Fitting a nanobody to a MarR family regulator

How can a binder grip a surface where greasy and charged side chains lie side by side? The site on this MarR family transcriptional regulator from Bacillota is mostly helical, mixing isoleucines and aromatic rings with glutamates and an aspartate. A nanobody must cover the nonpolar parts while leaving the polar groups with partners or water. All structures and binding effects described here are computed, not measured.

Target sequence: MKTQKDTVFLDLFQVIGLKLKKRADESIKELGLNAQQGKMIRYIYENQENNLIQKDLADRFHLRGASITSILQGLEQKGFIERKIPANNERQKNIYVLPKAIELIEAFSDSFQKVEDEIVQALTEEEKRILEGMLNKINERL

Starting nanobody sequence: QVQLVESGGGLVQVGGSLRLSCVVSGSIAGLVKVGWYRQAPGKRREMVADINVKGTTKYAGSVKGRFTISRDNAKKTSYLQMNNVKPEDTGVYYCRLRVFGSYWGQGTQVTVSS

Residues are numbered sequentially along each chain, not by an antibody scheme. Every mutation is made in the nanobody, on the best design so far, and judged against that design.

What does Gly30Asn do in CDR1, where the glycine backbone hydrogen-bonds to the target's Tyr45? Predicted binding is much weaker, and the starting design stays. The variant has no reliable placement on the target, so its contacts are unknown. The loop may depend on glycine's small size or backbone freedom.

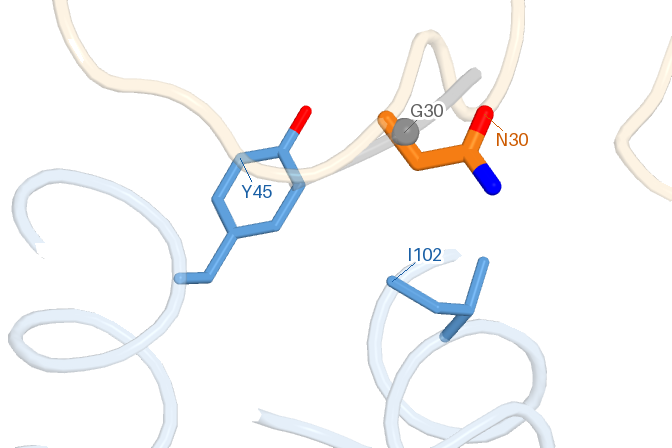
Gly30Asn beside the target's Tyr45 and Ile102, with the old residue in gray, the new one in orange and target residues in blue. Each close-up shows one of several predicted models, with close polar atoms joined by dashes; a bond that most other predictions lack is treated as absent in the text.

In CDR2, Val53 rests against the target's Ile102 and Glu106, and its backbone hydrogen-bonds to Glu106. How does Val53Phe fare? It is expected to enhance affinity and is carried forward. The ring keeps the Ile102 contact and reaches the target's Pro99 and Glu103, while the backbone bond survives. Covering more nonpolar surface probably outweighs the contacts lost elsewhere, including hydrogen bonds from the binder's Lys33 and Arg96.

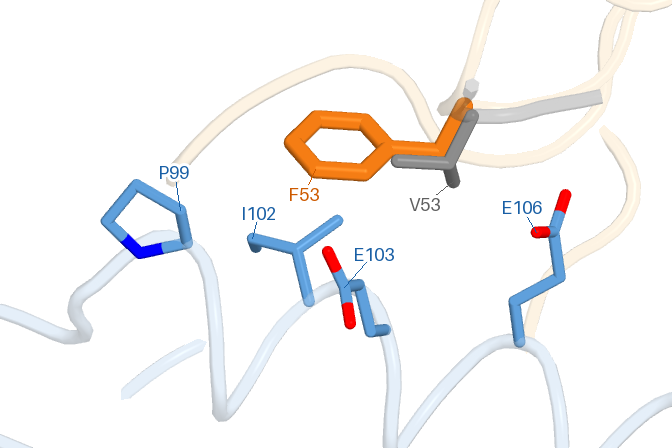
Val53Phe with the target's Pro99, Ile102, Glu103 and Glu106.

What follows from Phe100Leu in CDR3, where the ring lies against the target's Arg42, Ile105, Phe108 and Phe112? The mutation is predicted to impair binding and is dropped. Leucine touches the target's Arg42, Phe108, Ser109 and Phe112 but misses Ile105, and the binder's Ser27 loses its backbone-to-backbone bonds. A broad, flat ring seems to fill this space better than a branched chain.

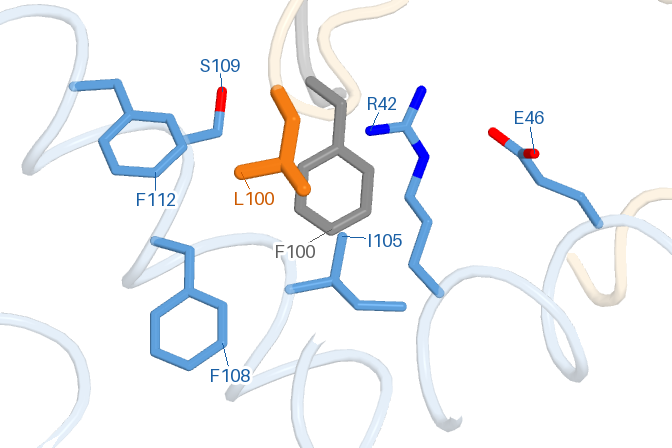
Phe100Leu among the target's Arg42, Ile105, Phe108, Ser109 and Phe112.

Ala29 in CDR1 makes a backbone-to-backbone hydrogen bond with the target's Tyr45 and nestles against Tyr45 and Gln48. What is the effect of Ala29Asp? It is predicted to destabilize the complex severely and is not kept. No dependable binding arrangement emerges. A larger, charged group probably fits poorly where a methyl sat, and the target's nearby Glu49 may repel it.

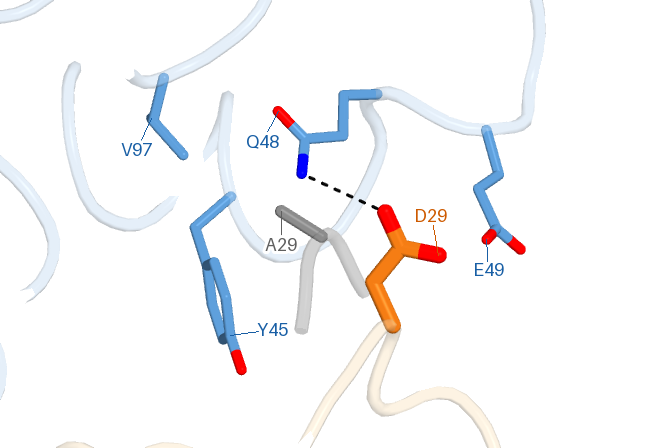
Ala29Asp near the target's Tyr45, Gln48, Glu49 and Val97.

How does Val32His change matters, given that this CDR1 valine touches the target's Tyr45 and Glu106? It is expected to hurt greatly, so valine stays. The variant cannot be positioned with confidence. Histidine could in principle pair with a glutamate, but its ring may be too bulky for this spot.

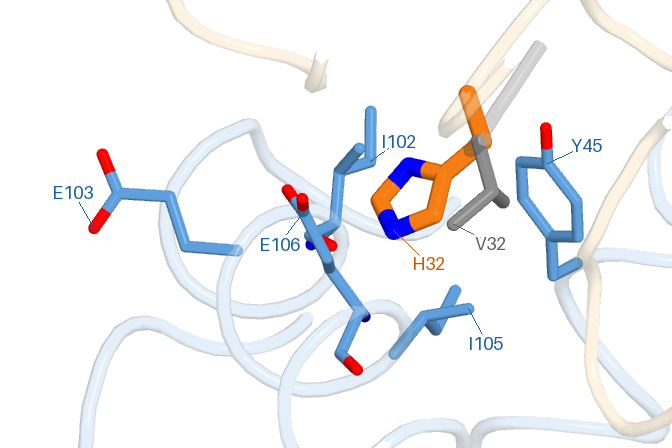
Val32His with the target's Tyr45, Ile102, Ile105 and Glu106.

What about Phe100Ile, again replacing the ring that meets the target's Arg42, Ile105, Phe108 and Phe112? Predicted binding is far weaker, and phenylalanine is retained. Isoleucine keeps contact with the target's Arg42, Phe108 and Phe112 and adds a backbone hydrogen bond to Arg42, but like leucine it misses Ile105. Both results suggest that the ring's shape and reach matter, although the contacts do not explain why isoleucine fares worse.

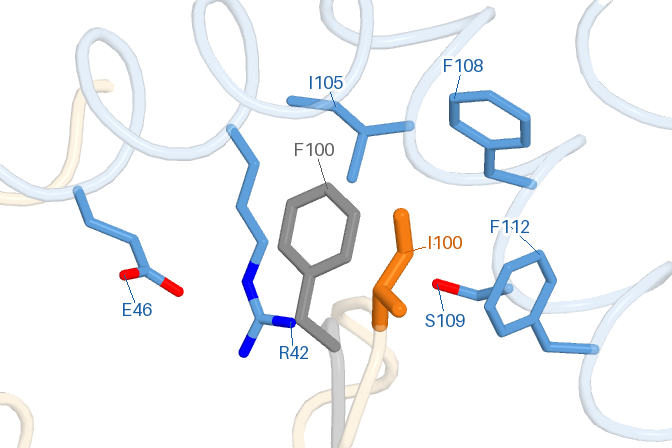
Phe100Ile among the target's Arg42, Ile105, Phe108 and Phe112.

Gly26 in CDR1 only grazes the target's Glu49. What happens with Gly26Asn? The mutation is expected to reduce affinity sharply and is discarded. No trustworthy model of the complex results, and so slight an original contact cannot explain that. Perhaps glycine permits a backbone turn that positions the rest of the loop.

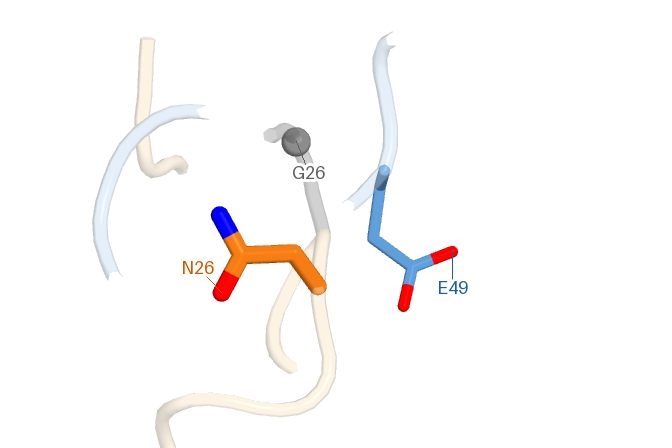
Gly26Asn, laid onto the earlier design's pose, beside the target's Glu49.

What does Gly30Glu do at the glycine whose backbone bonds to the target's Tyr45? It is predicted to destabilize the complex, so glycine remains. Glutamate preserves that bond and touches the target's Ile102. However, the binder's Ser27 loses its backbone bonds to the target's Gln48 and Glu49, and the binder's Phe53 comes off Pro99. Taken with the asparagine result, this suggests that a side chain here disturbs how the loops sit, even when it adds a contact.

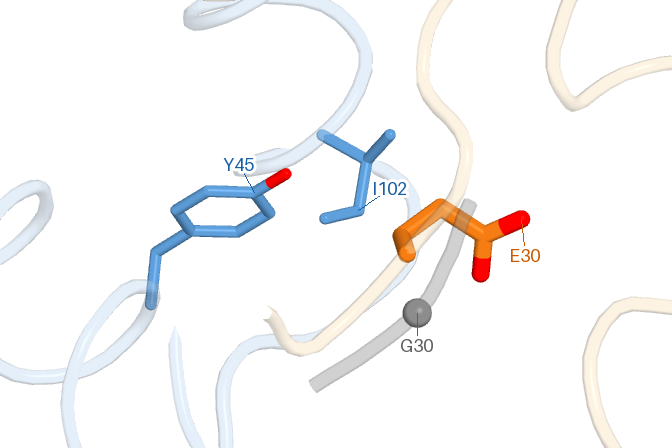
Gly30Glu with the target's Tyr45 and Ile102.

How does Val32Met fare, putting a flexible chain where valine meets the target's Tyr45 and Glu106? It is predicted to impair binding badly and is set aside. The prediction finds no convincing fit to the target. Methionine is nonpolar, so size or shape is a likelier problem than polarity, as it may be for histidine.

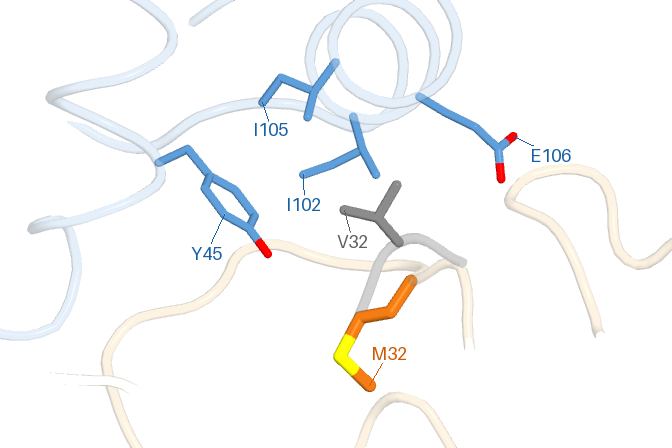
Val32Met, laid onto the earlier design's pose, near the target's Tyr45, Ile102, Ile105 and Glu106.

Ser27 in CDR1 hydrogen-bonds to the backbone of the target's Glu46, while its own backbone pairs with those of Gln48 and Glu49. What comes of Ser27Thr? Predicted binding is essentially unchanged, and serine stays. Threonine keeps all these bonds and also touches the target's Asn50. The shared hydroxyl and backbone probably do the work, with the extra methyl adding little.

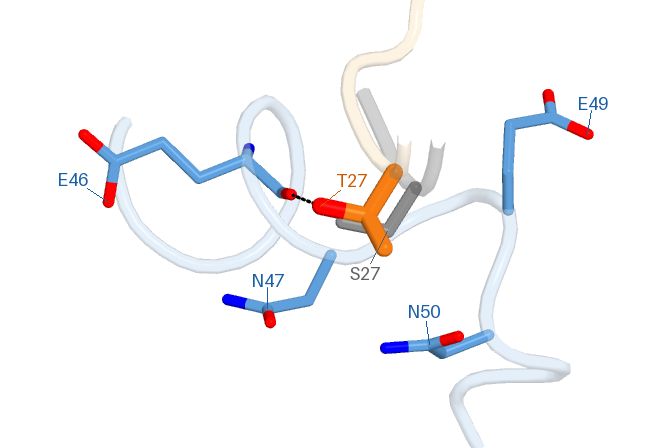
Ser27Thr beside the target's Glu46, Asn47, Glu49 and Asn50.

What is the result of Val99Ala, which shortens a CDR3 side chain that leans on the target's Tyr45? It is expected to help and joins Val53Phe in the best design so far. Alanine still touches Tyr45. Elsewhere, the binder's Val32 gains contact with the target's Ile102, its Asn52 meets Glu106, and its Arg98 bonds to the backbone of Ser109. Removing bulk may let the neighboring loops settle closer.

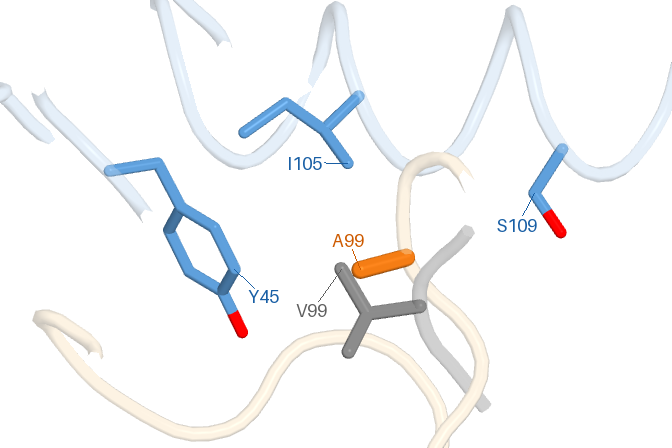
Val99Ala with the target's Tyr45, Ile105 and Ser109.

Arg98 in CDR3 now hydrogen-bonds to the side chain and backbone of the target's Ser109 and forms a salt bridge with Asp110. How does Arg98Gln perform? It is expected to reduce affinity greatly, and arginine is kept. The variant's position on the target is left uncertain. Glutamine can hydrogen-bond, but it is shorter and neutral, so it probably cannot replace arginine's reach and charge.

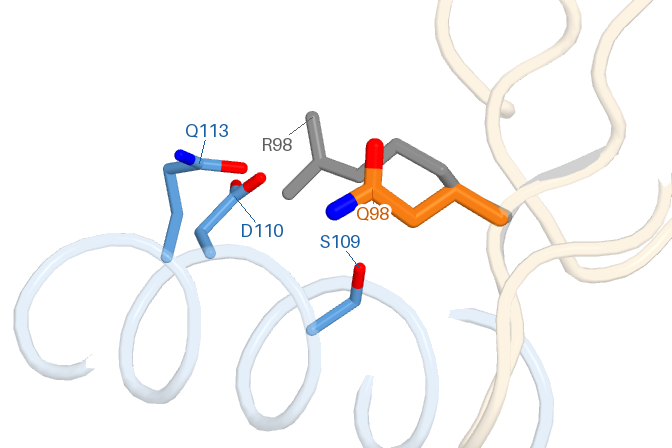
Arg98Gln, laid onto the earlier design's pose, near the target's Ser109, Asp110 and Gln113.

What does Ile28Arg bring to CDR1, where isoleucine lies against the target's Tyr45? Predicted binding is much weaker, so isoleucine remains. No credible bound arrangement is found. Although arginine might seem suited to an acidic surface, this spot appears to prefer a compact nonpolar group against the tyrosine ring.

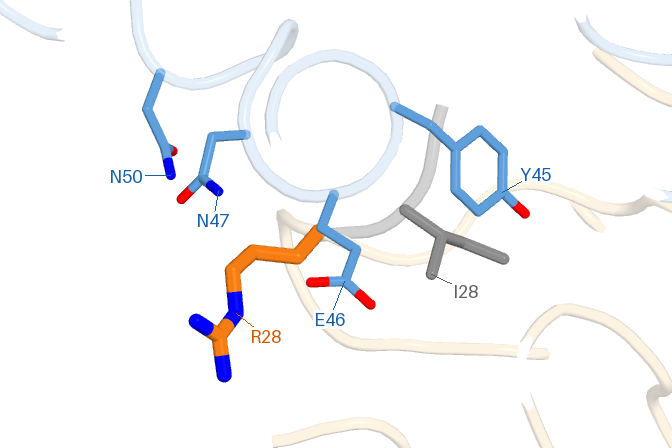
Ile28Arg beside the target's Tyr45, Glu46, Asn47 and Asn50.

Phe53 covers the target's Pro99, Ile102 and Glu103, with a backbone bond to Glu106. What happens with Phe53Met? It is expected to hurt and is not adopted. Methionine keeps the bond and touches the target's Ile102, Glu103 and Glu106, but not Pro99. The contacts gained with Val99Ala also disappear. Since valine likewise misses Pro99, a rigid ring spanning the patch seems to be what suits this position.

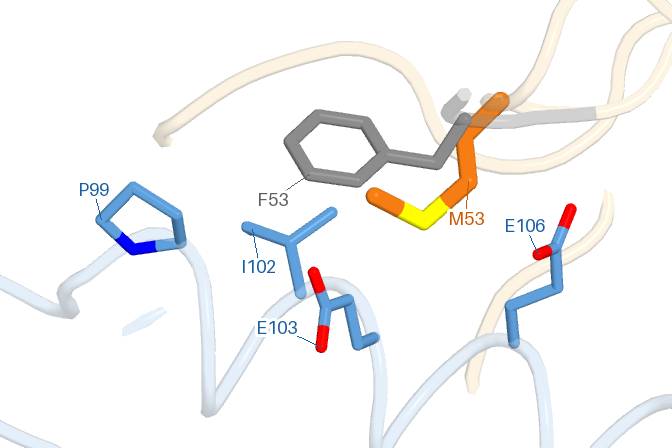
Phe53Met with the target's Pro99, Ile102, Glu103 and Glu106.

How does Ala29Ser fare, adding a hydroxyl to the residue that touches the target's Tyr45 and Gln48? The mutation is predicted to impair binding, and alanine stays. Serine retains the backbone bond to Tyr45 and the contact with Gln48, but no longer sits snugly against the tyrosine. Along with the aspartate result, this points to a small nonpolar niche.

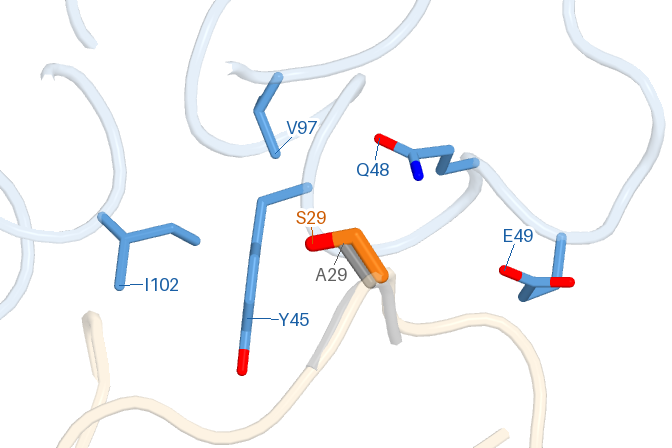
Ala29Ser near the target's Tyr45, Gln48, Glu49, Val97 and Ile102.

Val32 now sits among the target's Tyr45, Ile102, Ile105 and Glu106. What does one more carbon do in Val32Ile? It is predicted to destabilize the complex and is not carried forward. Isoleucine touches the same residues, and the binder's framework Arg44 even gains a salt bridge to the target's Glu132, so the contacts do not explain the decline. With histidine and methionine also disfavored, valine probably already fills the available space.

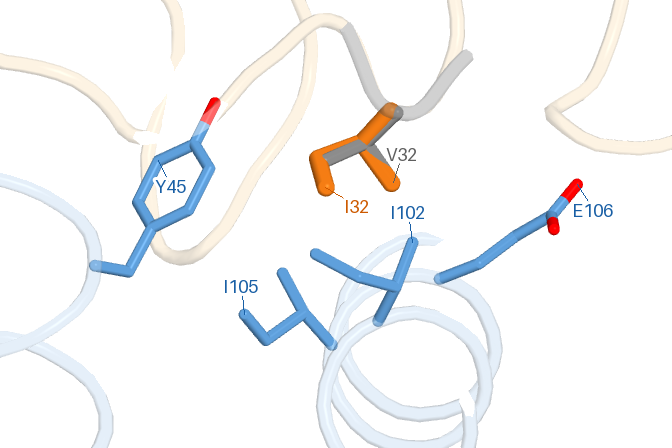
Val32Ile among the target's Tyr45, Ile102, Ile105 and Glu106.

The best design overall is Val53Phe/Val99Ala. Its predicted binding is far stronger than that of the starting nanobody, and its modelled interface carries moderate confidence.

Final nanobody sequence: QVQLVESGGGLVQVGGSLRLSCVVSGSIAGLVKVGWYRQAPGKRREMVADINFKGTTKYAGSVKGRFTISRDNAKKTSYLQMNNVKPEDTGVYYCRLRAFGSYWGQGTQVTVSS

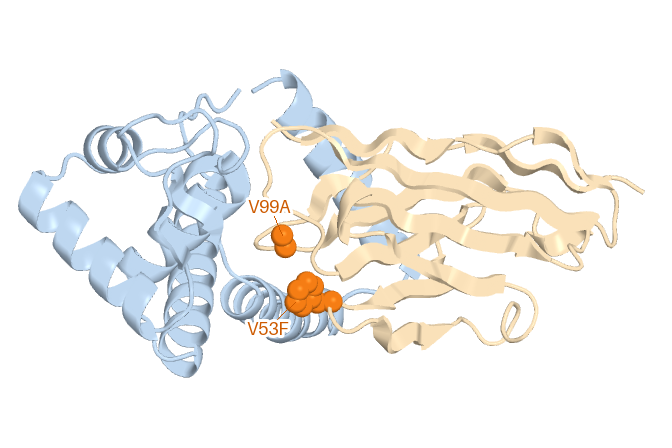
The whole final complex, with the target in pale blue, the nanobody in pale orange and the side chains that differ from the start as orange spheres.

What does this target want from a binder? Around the target's Tyr45 and the loop that follows it, the predictions favor a close-fitting CDR1 held largely by backbone hydrogen bonds. That means glycine at binder positions 26 and 30, serine or threonine at 27, nonpolar isoleucine at 28, alanine at 29 and nothing larger than valine at 32. On the other side of this arrangement, in CDR3, alanine is preferred to valine at position 99, which also touches the target's Tyr45.

Aromatic rings are favored at binder position 53, over the target's Pro99 and Ile102, and at position 100, against its Ile41, Arg42, Ile105 and Phe108. The target's Ser109 and Asp110 call for a long, positively charged side chain at binder position 98. The predictions argue against adding bulk or charge to the tight parts of CDR1, swapping either ring for a nonaromatic chain, or neutralizing the binder's Arg98.